Mutations in a nanobody designed against a CheW-like domain-containing protein

Target, a CheW-like domain-containing protein: MARRTGLREFQLSLGERLRTATTAAALQSRLGFQVGADNWFVALHQVSEVIPVPQSVPVPLTASWFRGVANVRGNLYSIIDFSSFQGGDVTGAAMERRVILVSDRLIGGAGLLVTRMLGLRNPDQFEKLPLPADAAPWLGGVYAAAGGTRWLELDLPKLVRQSGFLEVGT

Starting nanobody, numbered sequentially along the chain: QLQLVESGGGLVQAGGSMRLSCAASGFPFLGAMGWHRQAPGKQRELVAKIVVITTTYDDSVKGRFTISRDNTKNTVYLQMNSLKVEDTAVYYCAAKDTSGSEARDYWGQGTQVTVSS

The two are predicted to dock like this:
């Protein structure tokens, strides 16, 4: 195992874990990430990989939160700025930005642009908090970690089935 | 019908406090809610917003204004403290509906806030 873990090496290690996960314990792992100032996590098995932000081609007559289409190793992906999609600020140009590629089991060719990755998380150590009554369908839960830091659970299956997510045209 | 209704505006002395309310109805989901204001002869400007659970404030109101949300009542509030004459404006509640095929901004009719010296 590598003793020095840079972001690139973390991404490669994550890819290996996703390919080798064959147990129910792997299905319980969560991938942490940041969207704007908010901490989020998503079920690890719902993610196919995490990549650096690819070059994308803008598509005319689409919403501003739709970054465009990118070619990732011969496959086309629609790139969604998740902060902007939720009504937040456009995700900045920081080097730690990443794109989370959604598992093909959920949807073909979708990627979420996020502010940074926060590594693997175990929600069993978090306290689940009441979910706001008017929460977005893709907000699967709100949690408090040790120290009171709030974490938001992304319900990726619900997100990718929203008509607003599927229909990016204006 | 999608509707935002502001209340709580009026006349207040400089240094005073006022609380605005915005009741939302007919929205299946509200991703972002906020307050904007428009002084006479000026363009409408953002005052404060909530995205999911995170608040953002214009620099001119930081430390004086607090936005909050009561999810059980579908209501967002703006607590305005240490009011200044330059806070005089029509205040508009805004919501962004991201549940459809395109994001749409919805606005209330506005409530007048007048701060006298």
């Amino acid at each position: 195992m590598a003793r020095r873990t840079g972001l690139r090496e973390f991404q490669l290690s994550l890819g290996e874990r996703l390919r080798t996960a064959t147990t129910a314990a792997a299905l319980q792992s969560r991938l942490g990430f940041q969207v704007g100032a908010d901490n989020w996590f998503v079920a690890l098995h719902q993610v196919s990989e995490v990549i650096p932000v690819p070059q994308s081609v803008p598509v005319p007559l689409t919403a501003s939160w739709f970054r465009g289409v990118a070619n990732v190793r011969g496959n086309l992906y629609s790139i969604i700025d998740f902060s902007s999609f939720q009504g937040g600020d456009v995700t900045g140009a920081a080097m730690e930005r990443r794109v989370i590629l959604v598992s093909d089991r959920l949807i073909g060719g979708a990627g979420l642009l996020v502010t940074r990755m926060l590594g693997l998380r175990n929600p069993d150590q978090f306290e689940k908090l009441p979910l706001p009554a008017d929460a977005a369908p893709w907000l699967g839960g709100v949690y408090a970690a040790a120290g009171g830091t709030r974490w938001l659970e992304l319900d990726l299956p619900k997100l990718v089935r929203q008509s607003g997510f599927l229909e990016v045209g204006t | 019908q999608l509707q935002l209704v502001e209340s709580g505006g009026g006349l207040v002395q400089a240094g005073g406090s006022m609380r605005l309310s915005c009741a939302a109805s007919g929205f299946p989901f509200l991703g972002a809610m906020g307050w904007h204001r428009q002084a006479p002869g000026k363009q409408r400007e953002l005052v404060a917003k909530i995205v999911v659970i995170t608040t953002t404030y214009d620099d001119s109101v930081k430390g004086r204004f607090t936005i909050s949300r009561d999810n059980t009542k579908n209501t967002v509030y703006l607590q305005m403290n240490s009011l200044k004459v330059e806070d005089t404006a029509v205040y508009y509640c805004a919501a962004k509906d991201t549940s459809g095929s395109e994001a749409r901004d919805y606005w209330g009719q506005g409530t007048q806030v007048t701060v006298s010296s």

All structures and mutation effects described here are computed predictions, not measurements.

Is the nanobody mutant Val51Ile/Ser101Gln/Ala103Pro predicted to bind at least as well as the starting sequence? No, it falls short. Val51 in CDR2 originally rests against target Gln86, Gly87 and Gly88. In CDR3, Ser101 meets target Glu167, while Ala103 has no stable partner. The mutant cannot be placed reliably on the target, so the cause is unclear.

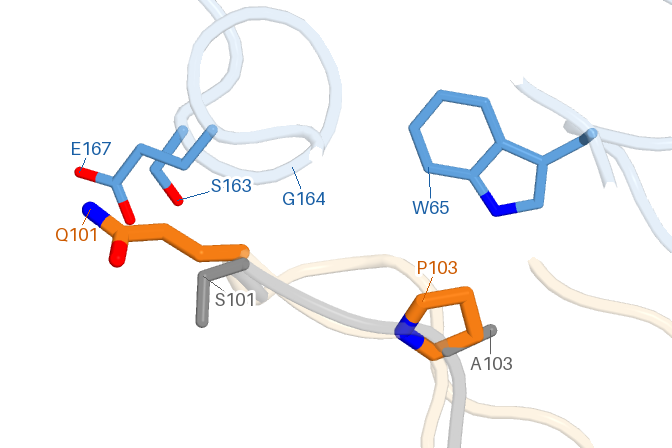
Ser101Gln and Ala103Pro overlaid on the earlier pose near target Trp65 and Glu167, with old side chains gray, new ones orange and target residues blue. Dashes in these pictures mark polar contacts in a single prediction; the text counts only contacts that most of the models share.

Is Phe29Ala/Ser101Leu predicted to be a poorer binder than the starting sequence? Yes, it is poorer. Phe29 in CDR1 lies along target Ala135, Ala136, Pro137 and Trp138, a nonpolar patch that alanine would probably cover less well. However, Ser101 also changes, and the mutant's position is uncertain.

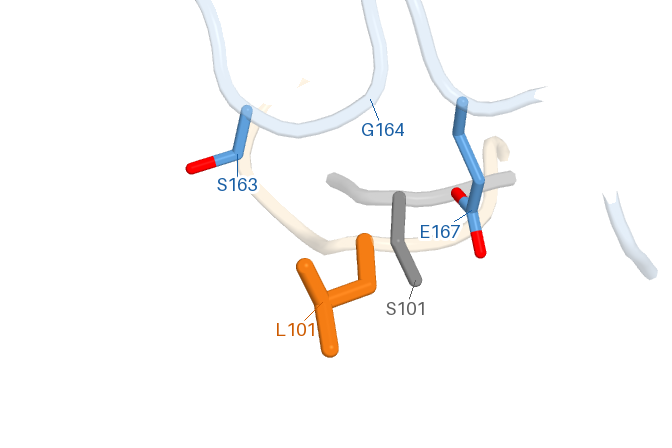
Ser101Leu near target Ser163, Gly164 and Glu167.

Is Leu30His/Lys49Tyr/Val51His an improvement? No, it is a predicted step backward. Leu30 has no lasting contact to lose, but tyrosine cannot keep the salt bridge from Lys49 to target Asp89, and histidine may fit poorly against target Gln86 to Gly88. No dependable model of the complex confirms either explanation.

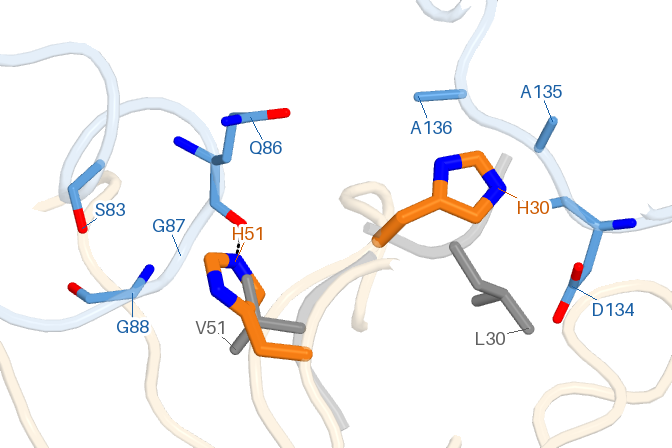
Val51His and Leu30His with target Gln86 to Gly88 and Asp134 to Ala136.

What is the net effect of Ile53Gln/Gly100Thr? It is a loss in predicted binding. Ile53 in CDR2 leans on target Arg150 and Leu152, whereas Gly100 only grazes target Gly164. Polar glutamine may suit the leucine less well, though the new contacts are unresolved.

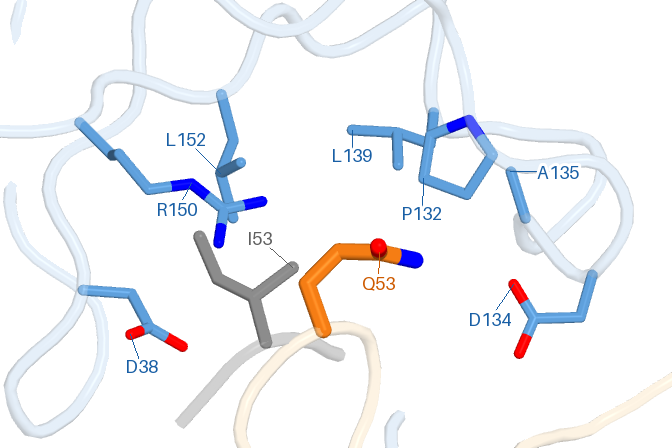
Ile53Gln near target Leu139, Arg150 and Leu152.

Does Phe29Met/Lys96Gln/Ser101Thr improve affinity? No, predicted affinity drops. The mutant gives up the aromatic ring beside target Pro137 and Trp138 and alters the CDR3 residues touching target Gly87 and Glu167. It has no well-defined placement, and no single mutation can be blamed.

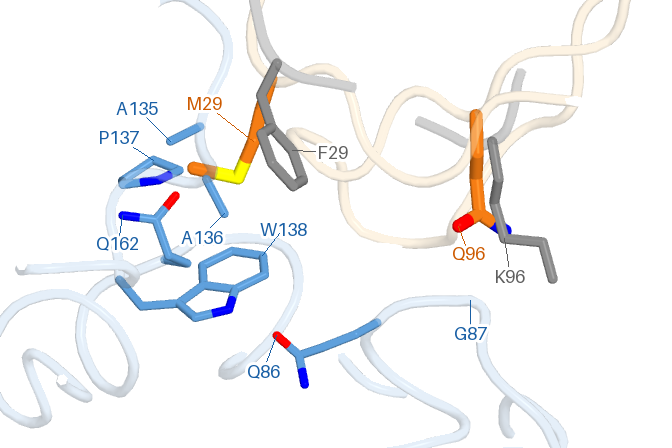
Phe29Met and Lys96Gln overlaid on the earlier pose near target Gly87, Pro137 and Trp138.

Does Phe29His/Leu30Asn/Glu102Pro gain or lose affinity? It gains predicted affinity and becomes the parent sequence for further mutations. His29 keeps only target Pro137 from the old patch, but Asn30 reaches target Phe85 and Trp138. Pro102 loses a faint contact with target Thr170. Elsewhere, Thr54 gains a hydrogen bond to target Arg150, and Thr98 gains one to the target's Phe85 backbone, suggesting a benefit spread across the loops.

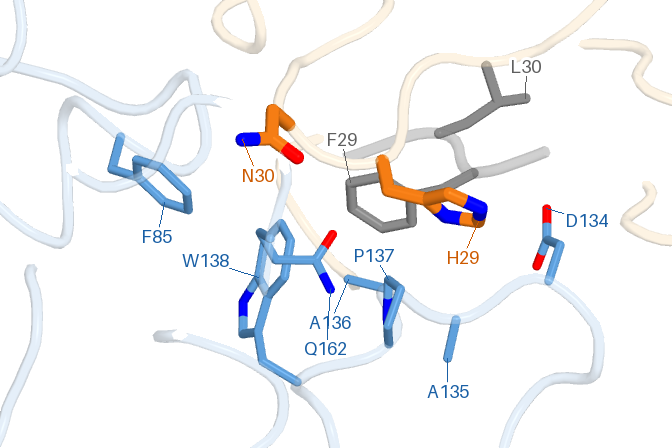
Phe29His and Leu30Asn near target Phe85, Pro137 and Trp138.

Is Val51Ile/Thr98Asn expected to at least match the parent sequence? Yes, it surpasses it, and both mutations are kept. Ile51 stays against target Gln86 and Gly88. In CDR3, Asn98 trades threonine's contacts with target Trp65 and Phe85 for hydrogen bonds to target Ser64, Ser84 and Gly88. Its amide both donates and accepts hydrogen bonds, which plausibly suits this exposed backbone.

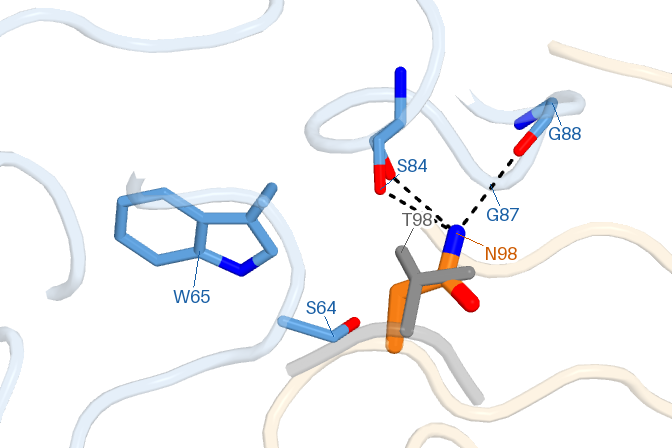
Thr98Asn near target Ser64, Ser84 and Gly88, with the old binder overlaid on the new pose.

Is Gly31Lys/Ala32Gly a poorer binder than the parent sequence? No, it is predicted to be far better, and both mutations carry forward. Position 31 only brushes the target before and after, and position 32 goes from resting on target Gly87 to skimming it. These contacts do not explain so large a gain.

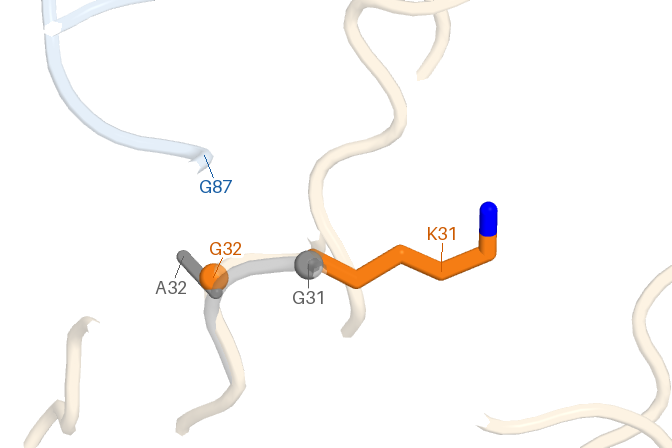
Ala32Gly and Gly31Lys beside target Gly87.

Is Asn30Leu/Lys31Gly predicted to improve on the parent sequence? No, it is a step backward. Asn30 touches target Gln86 and Trp138 and shares a backbone hydrogen bond with target Gly87, all of which leucine loses. That may explain the decline, although the peripheral Lys31 could also matter.

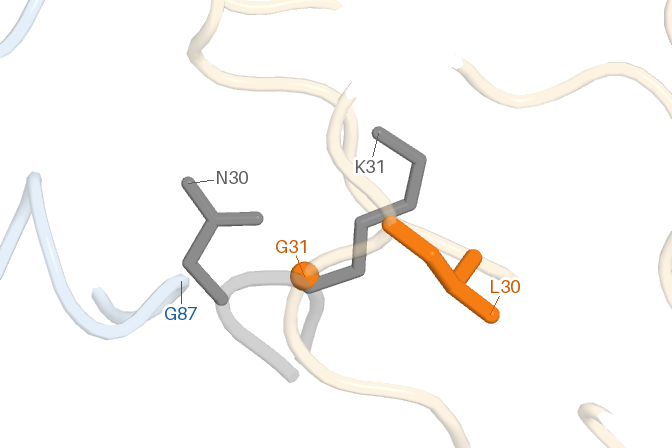
Asn30Leu and Lys31Gly near target Gly87, with the old binder overlaid on the new pose.

What is the net effect of Ile53Tyr/Ser101Arg? It is a large loss in predicted binding. Ile53 nestles among target Leu139, Val142 and Leu152. Tyrosine leaves Val142 and extends to target Pro132, Ala135 and Ala136, while Arg101 adds hydrogen bonds to target Thr62, Ala63 and Phe66. Meanwhile, Thr54 no longer rests against target Asp38, and Asn71 loses a hydrogen bond to target Asp134. The bulkier residues may disturb the fit despite their new contacts.

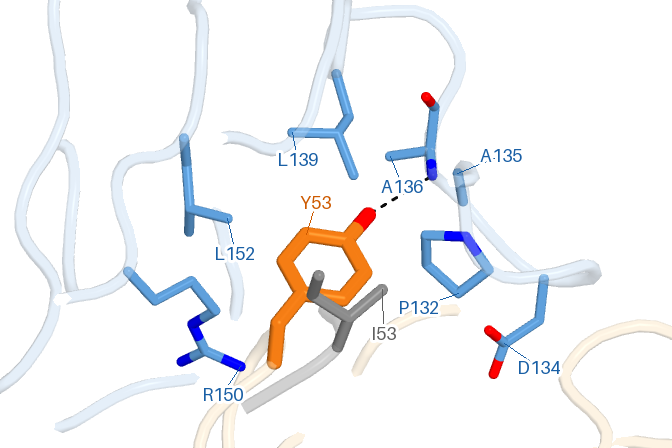
Ile53Tyr among target Pro132, Ala136, Leu139 and Leu152.

Does Asn98Ser/Gly100Arg improve affinity? No, computed affinity drops. Both positions keep backbone hydrogen bonds with target Ser64, but Ser98 loses the bonds to target Gly88 and the Ser84 side chain, perhaps because it is too short. Asn30 also loses its bond to target Gly87.

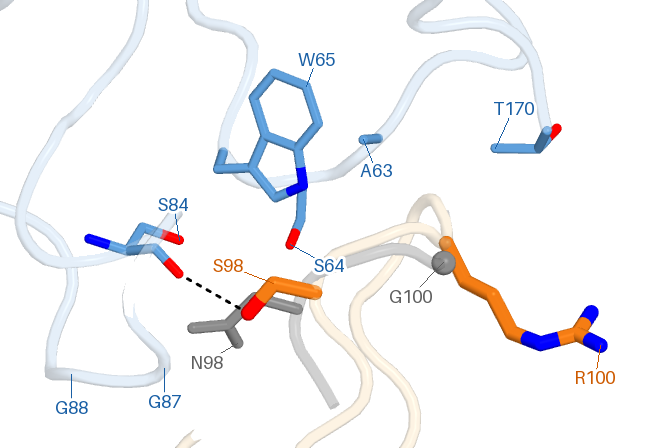
Asn98Ser and Gly100Arg near target Ser64, Ser84 and Gly88.

Does Asn30Leu/Asn98Val gain or lose affinity? It loses a great deal of predicted affinity. Leu30 again finds no stable partner, and Val98 meets target Trp65 in place of Ser64, Ser84 and Gly88. Neither new side chain can form hydrogen bonds, a likely handicap at position 98 especially.

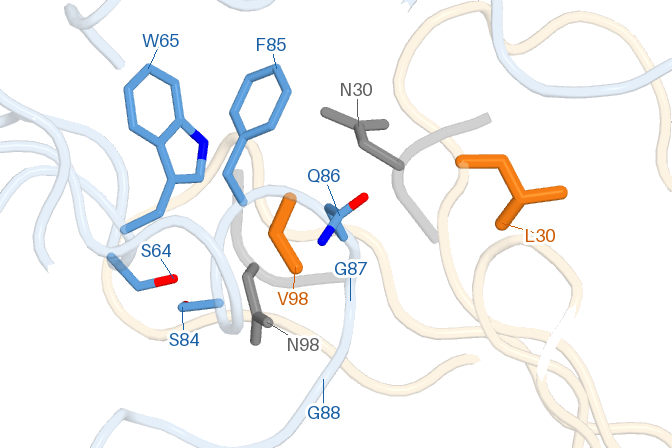
Asn98Val and Asn30Leu near target Ser64, Trp65 and Ser84 to Gly88.

Is Ala103Pro/Asp105Tyr predicted to be at least as good as the parent sequence? Yes, it surpasses it and takes its place. Pro103 settles against target Ser64, which alanine only grazes, while position 105 stays without a regular partner. Asn98 and Ser99 gain contact with target Trp65, and His29 with target Ala135. Proline may stiffen CDR3 usefully in this background, but its effect is never isolated.

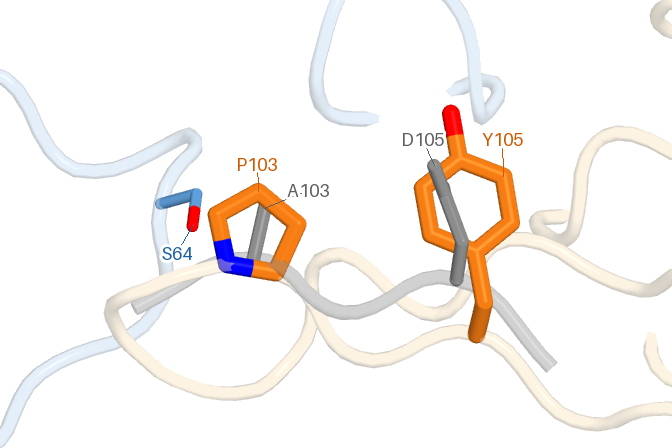
Ala103Pro and Asp105Tyr with target Ser64.

Is His29Phe/Asn30Phe a poorer binder? Yes, it is predicted to be far poorer. His29 hydrogen-bonds to the backbone of target Asp134 and lies along Ala135 to Trp138. In the mutant, Phe29 disengages and Phe30 takes over much of that patch, while Gly100 loses a hydrogen bond to target Ser64. Two adjacent phenyl rings may force CDR1 to rearrange.

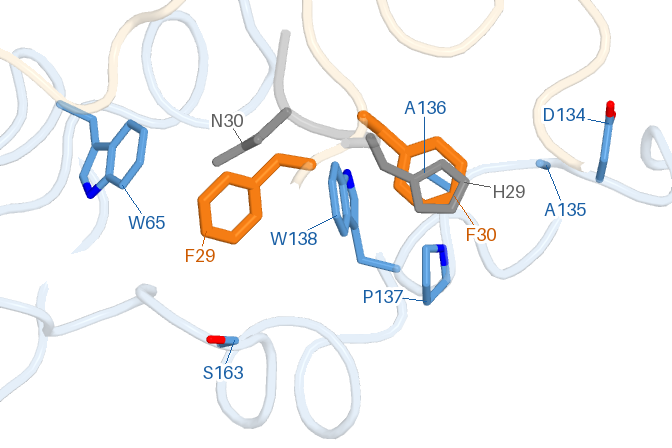
His29Phe and Asn30Phe near target Asp134 to Trp138, with the old binder overlaid on the new pose.

Is Lys49Arg/Ser99Gly an improvement? No, it is predicted to be roughly equal, so the parent sequence stays. Arginine preserves the salt bridge to target Asp89, suggesting that either positive residue serves. Gly99 loosens the contact with target Trp65, while Val52 gains one with target Leu139.

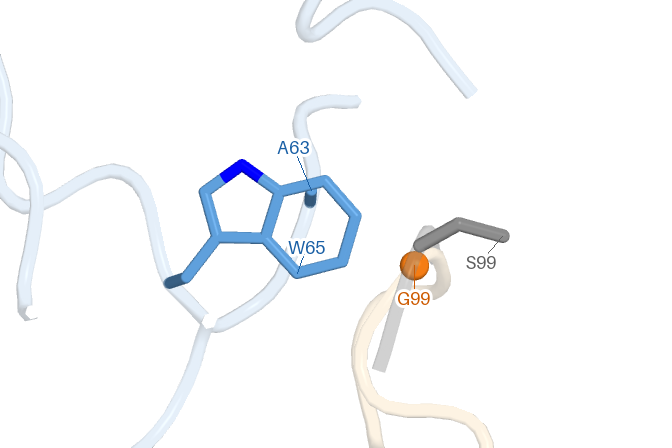
Ser99Gly beside target Ala63 and Trp65.

What is the net effect of Lys49Asp/Ile51Thr? It is a large loss in modelled binding. Aspartate puts a negative charge where lysine pairs with target Asp89, and threonine offers less nonpolar surface to target Gln86 to Gly88. Repulsion is plausible, but the mutant's placement is too uncertain to show it.

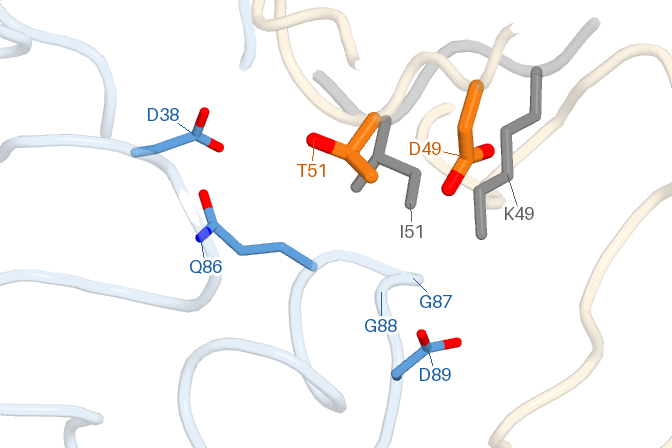
Ile51Thr and Lys49Asp near target Gln86 to Asp89.

Does Asn30Tyr/Ile51Thr/Pro103Asn improve affinity? No, predicted affinity drops sharply. The mutant enlarges the lightly engaged residue 30, makes the contact with target Gln86 to Gly88 more polar, and removes the proline against target Ser64. No reliable complex emerges to show which matters most.

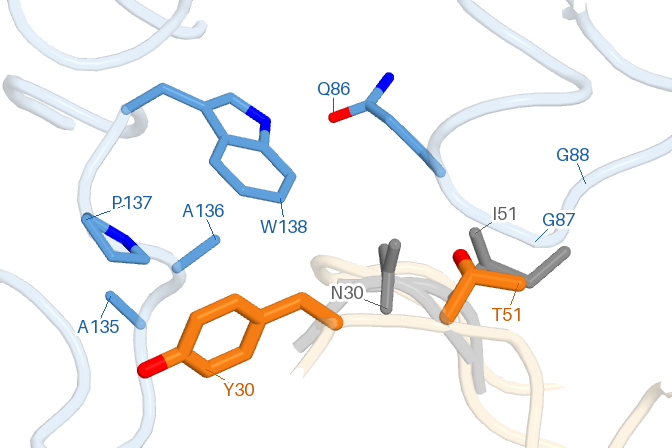
Asn30Tyr and Ile51Thr near target Gln86 to Gly88 and Trp138.

Does Lys31Ser/Ser99Asp gain or lose affinity? It is predicted to lose heavily. Position 31 remains marginal, and Asp99 hydrogen-bonds to target Trp65, where serine simply rests against it. Other hydrogen bonds appear too, but His29 loses contact with target Ala135, and Asn98 with target Trp65. The contacts do not clearly account for the size of the loss.

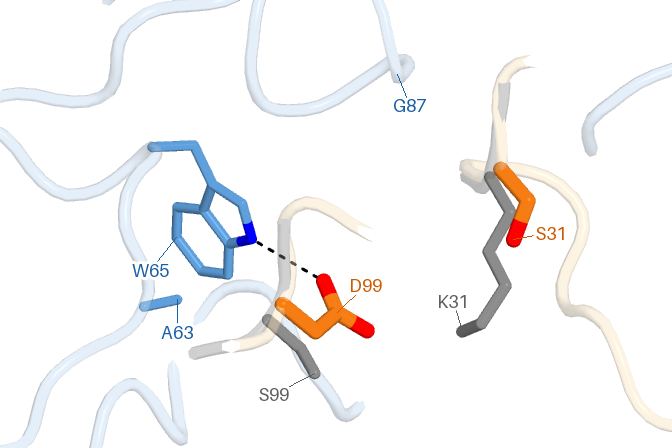
Ser99Asp and Lys31Ser near target Ala63, Trp65 and Gly87.

The best design carries Phe29His/Leu30Asn/Gly31Lys/Ala32Gly/Val51Ile/Thr98Asn/Glu102Pro/Ala103Pro/Asp105Tyr. It has a confidently modelled interface and is predicted to bind far better than the starting nanobody.

Final sequence: QLQLVESGGGLVQAGGSMRLSCAASGFPHNKGMGWHRQAPGKQRELVAKIIVITTTYDDSVKGRFTISRDNTKNTVYLQMNSLKVEDTAVYYCAAKDNSGSPPRYYWGQGTQVTVSS

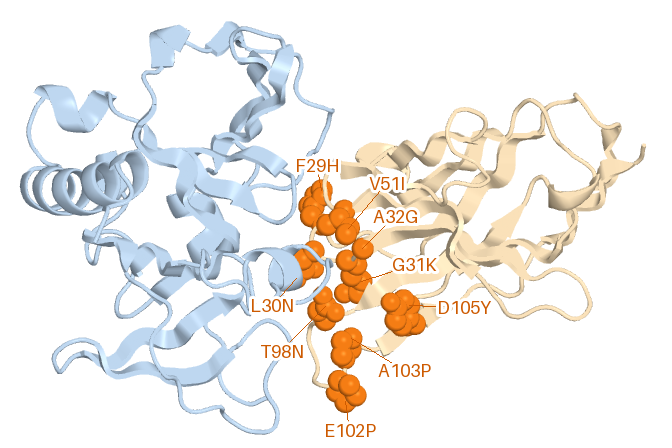
The final complex, with the target pale blue, the binder pale orange and the mutated side chains as orange spheres.

Against this target, the predictions favor a CDR2 with lysine or arginine at 49 facing target Asp89, aliphatic side chains at 51 to 53 against target Gln86 to Gly88, Leu139 and Leu152, and Thr54 hydrogen-bonding to target Asp38 and Arg150. In CDR3, they favor Asn98 bonding to target backbone at Ser64, Ser84 and Gly88, a small neutral residue at 99 beside target Trp65, and Gly100 and Pro103 against target Ser64. In CDR1, they favor His29 along target Asp134 to Trp138, followed by Asn30 and the Lys31 and Gly32 pair, although those three make little direct contact.

The predictions disfavor aspartate at 49 or 99, leucine or aromatic residues at 30, threonine or histidine at 51, glutamine or tyrosine at 53, and serine or valine at 98. Each appears only alongside other mutations, so these individual preferences remain inferences.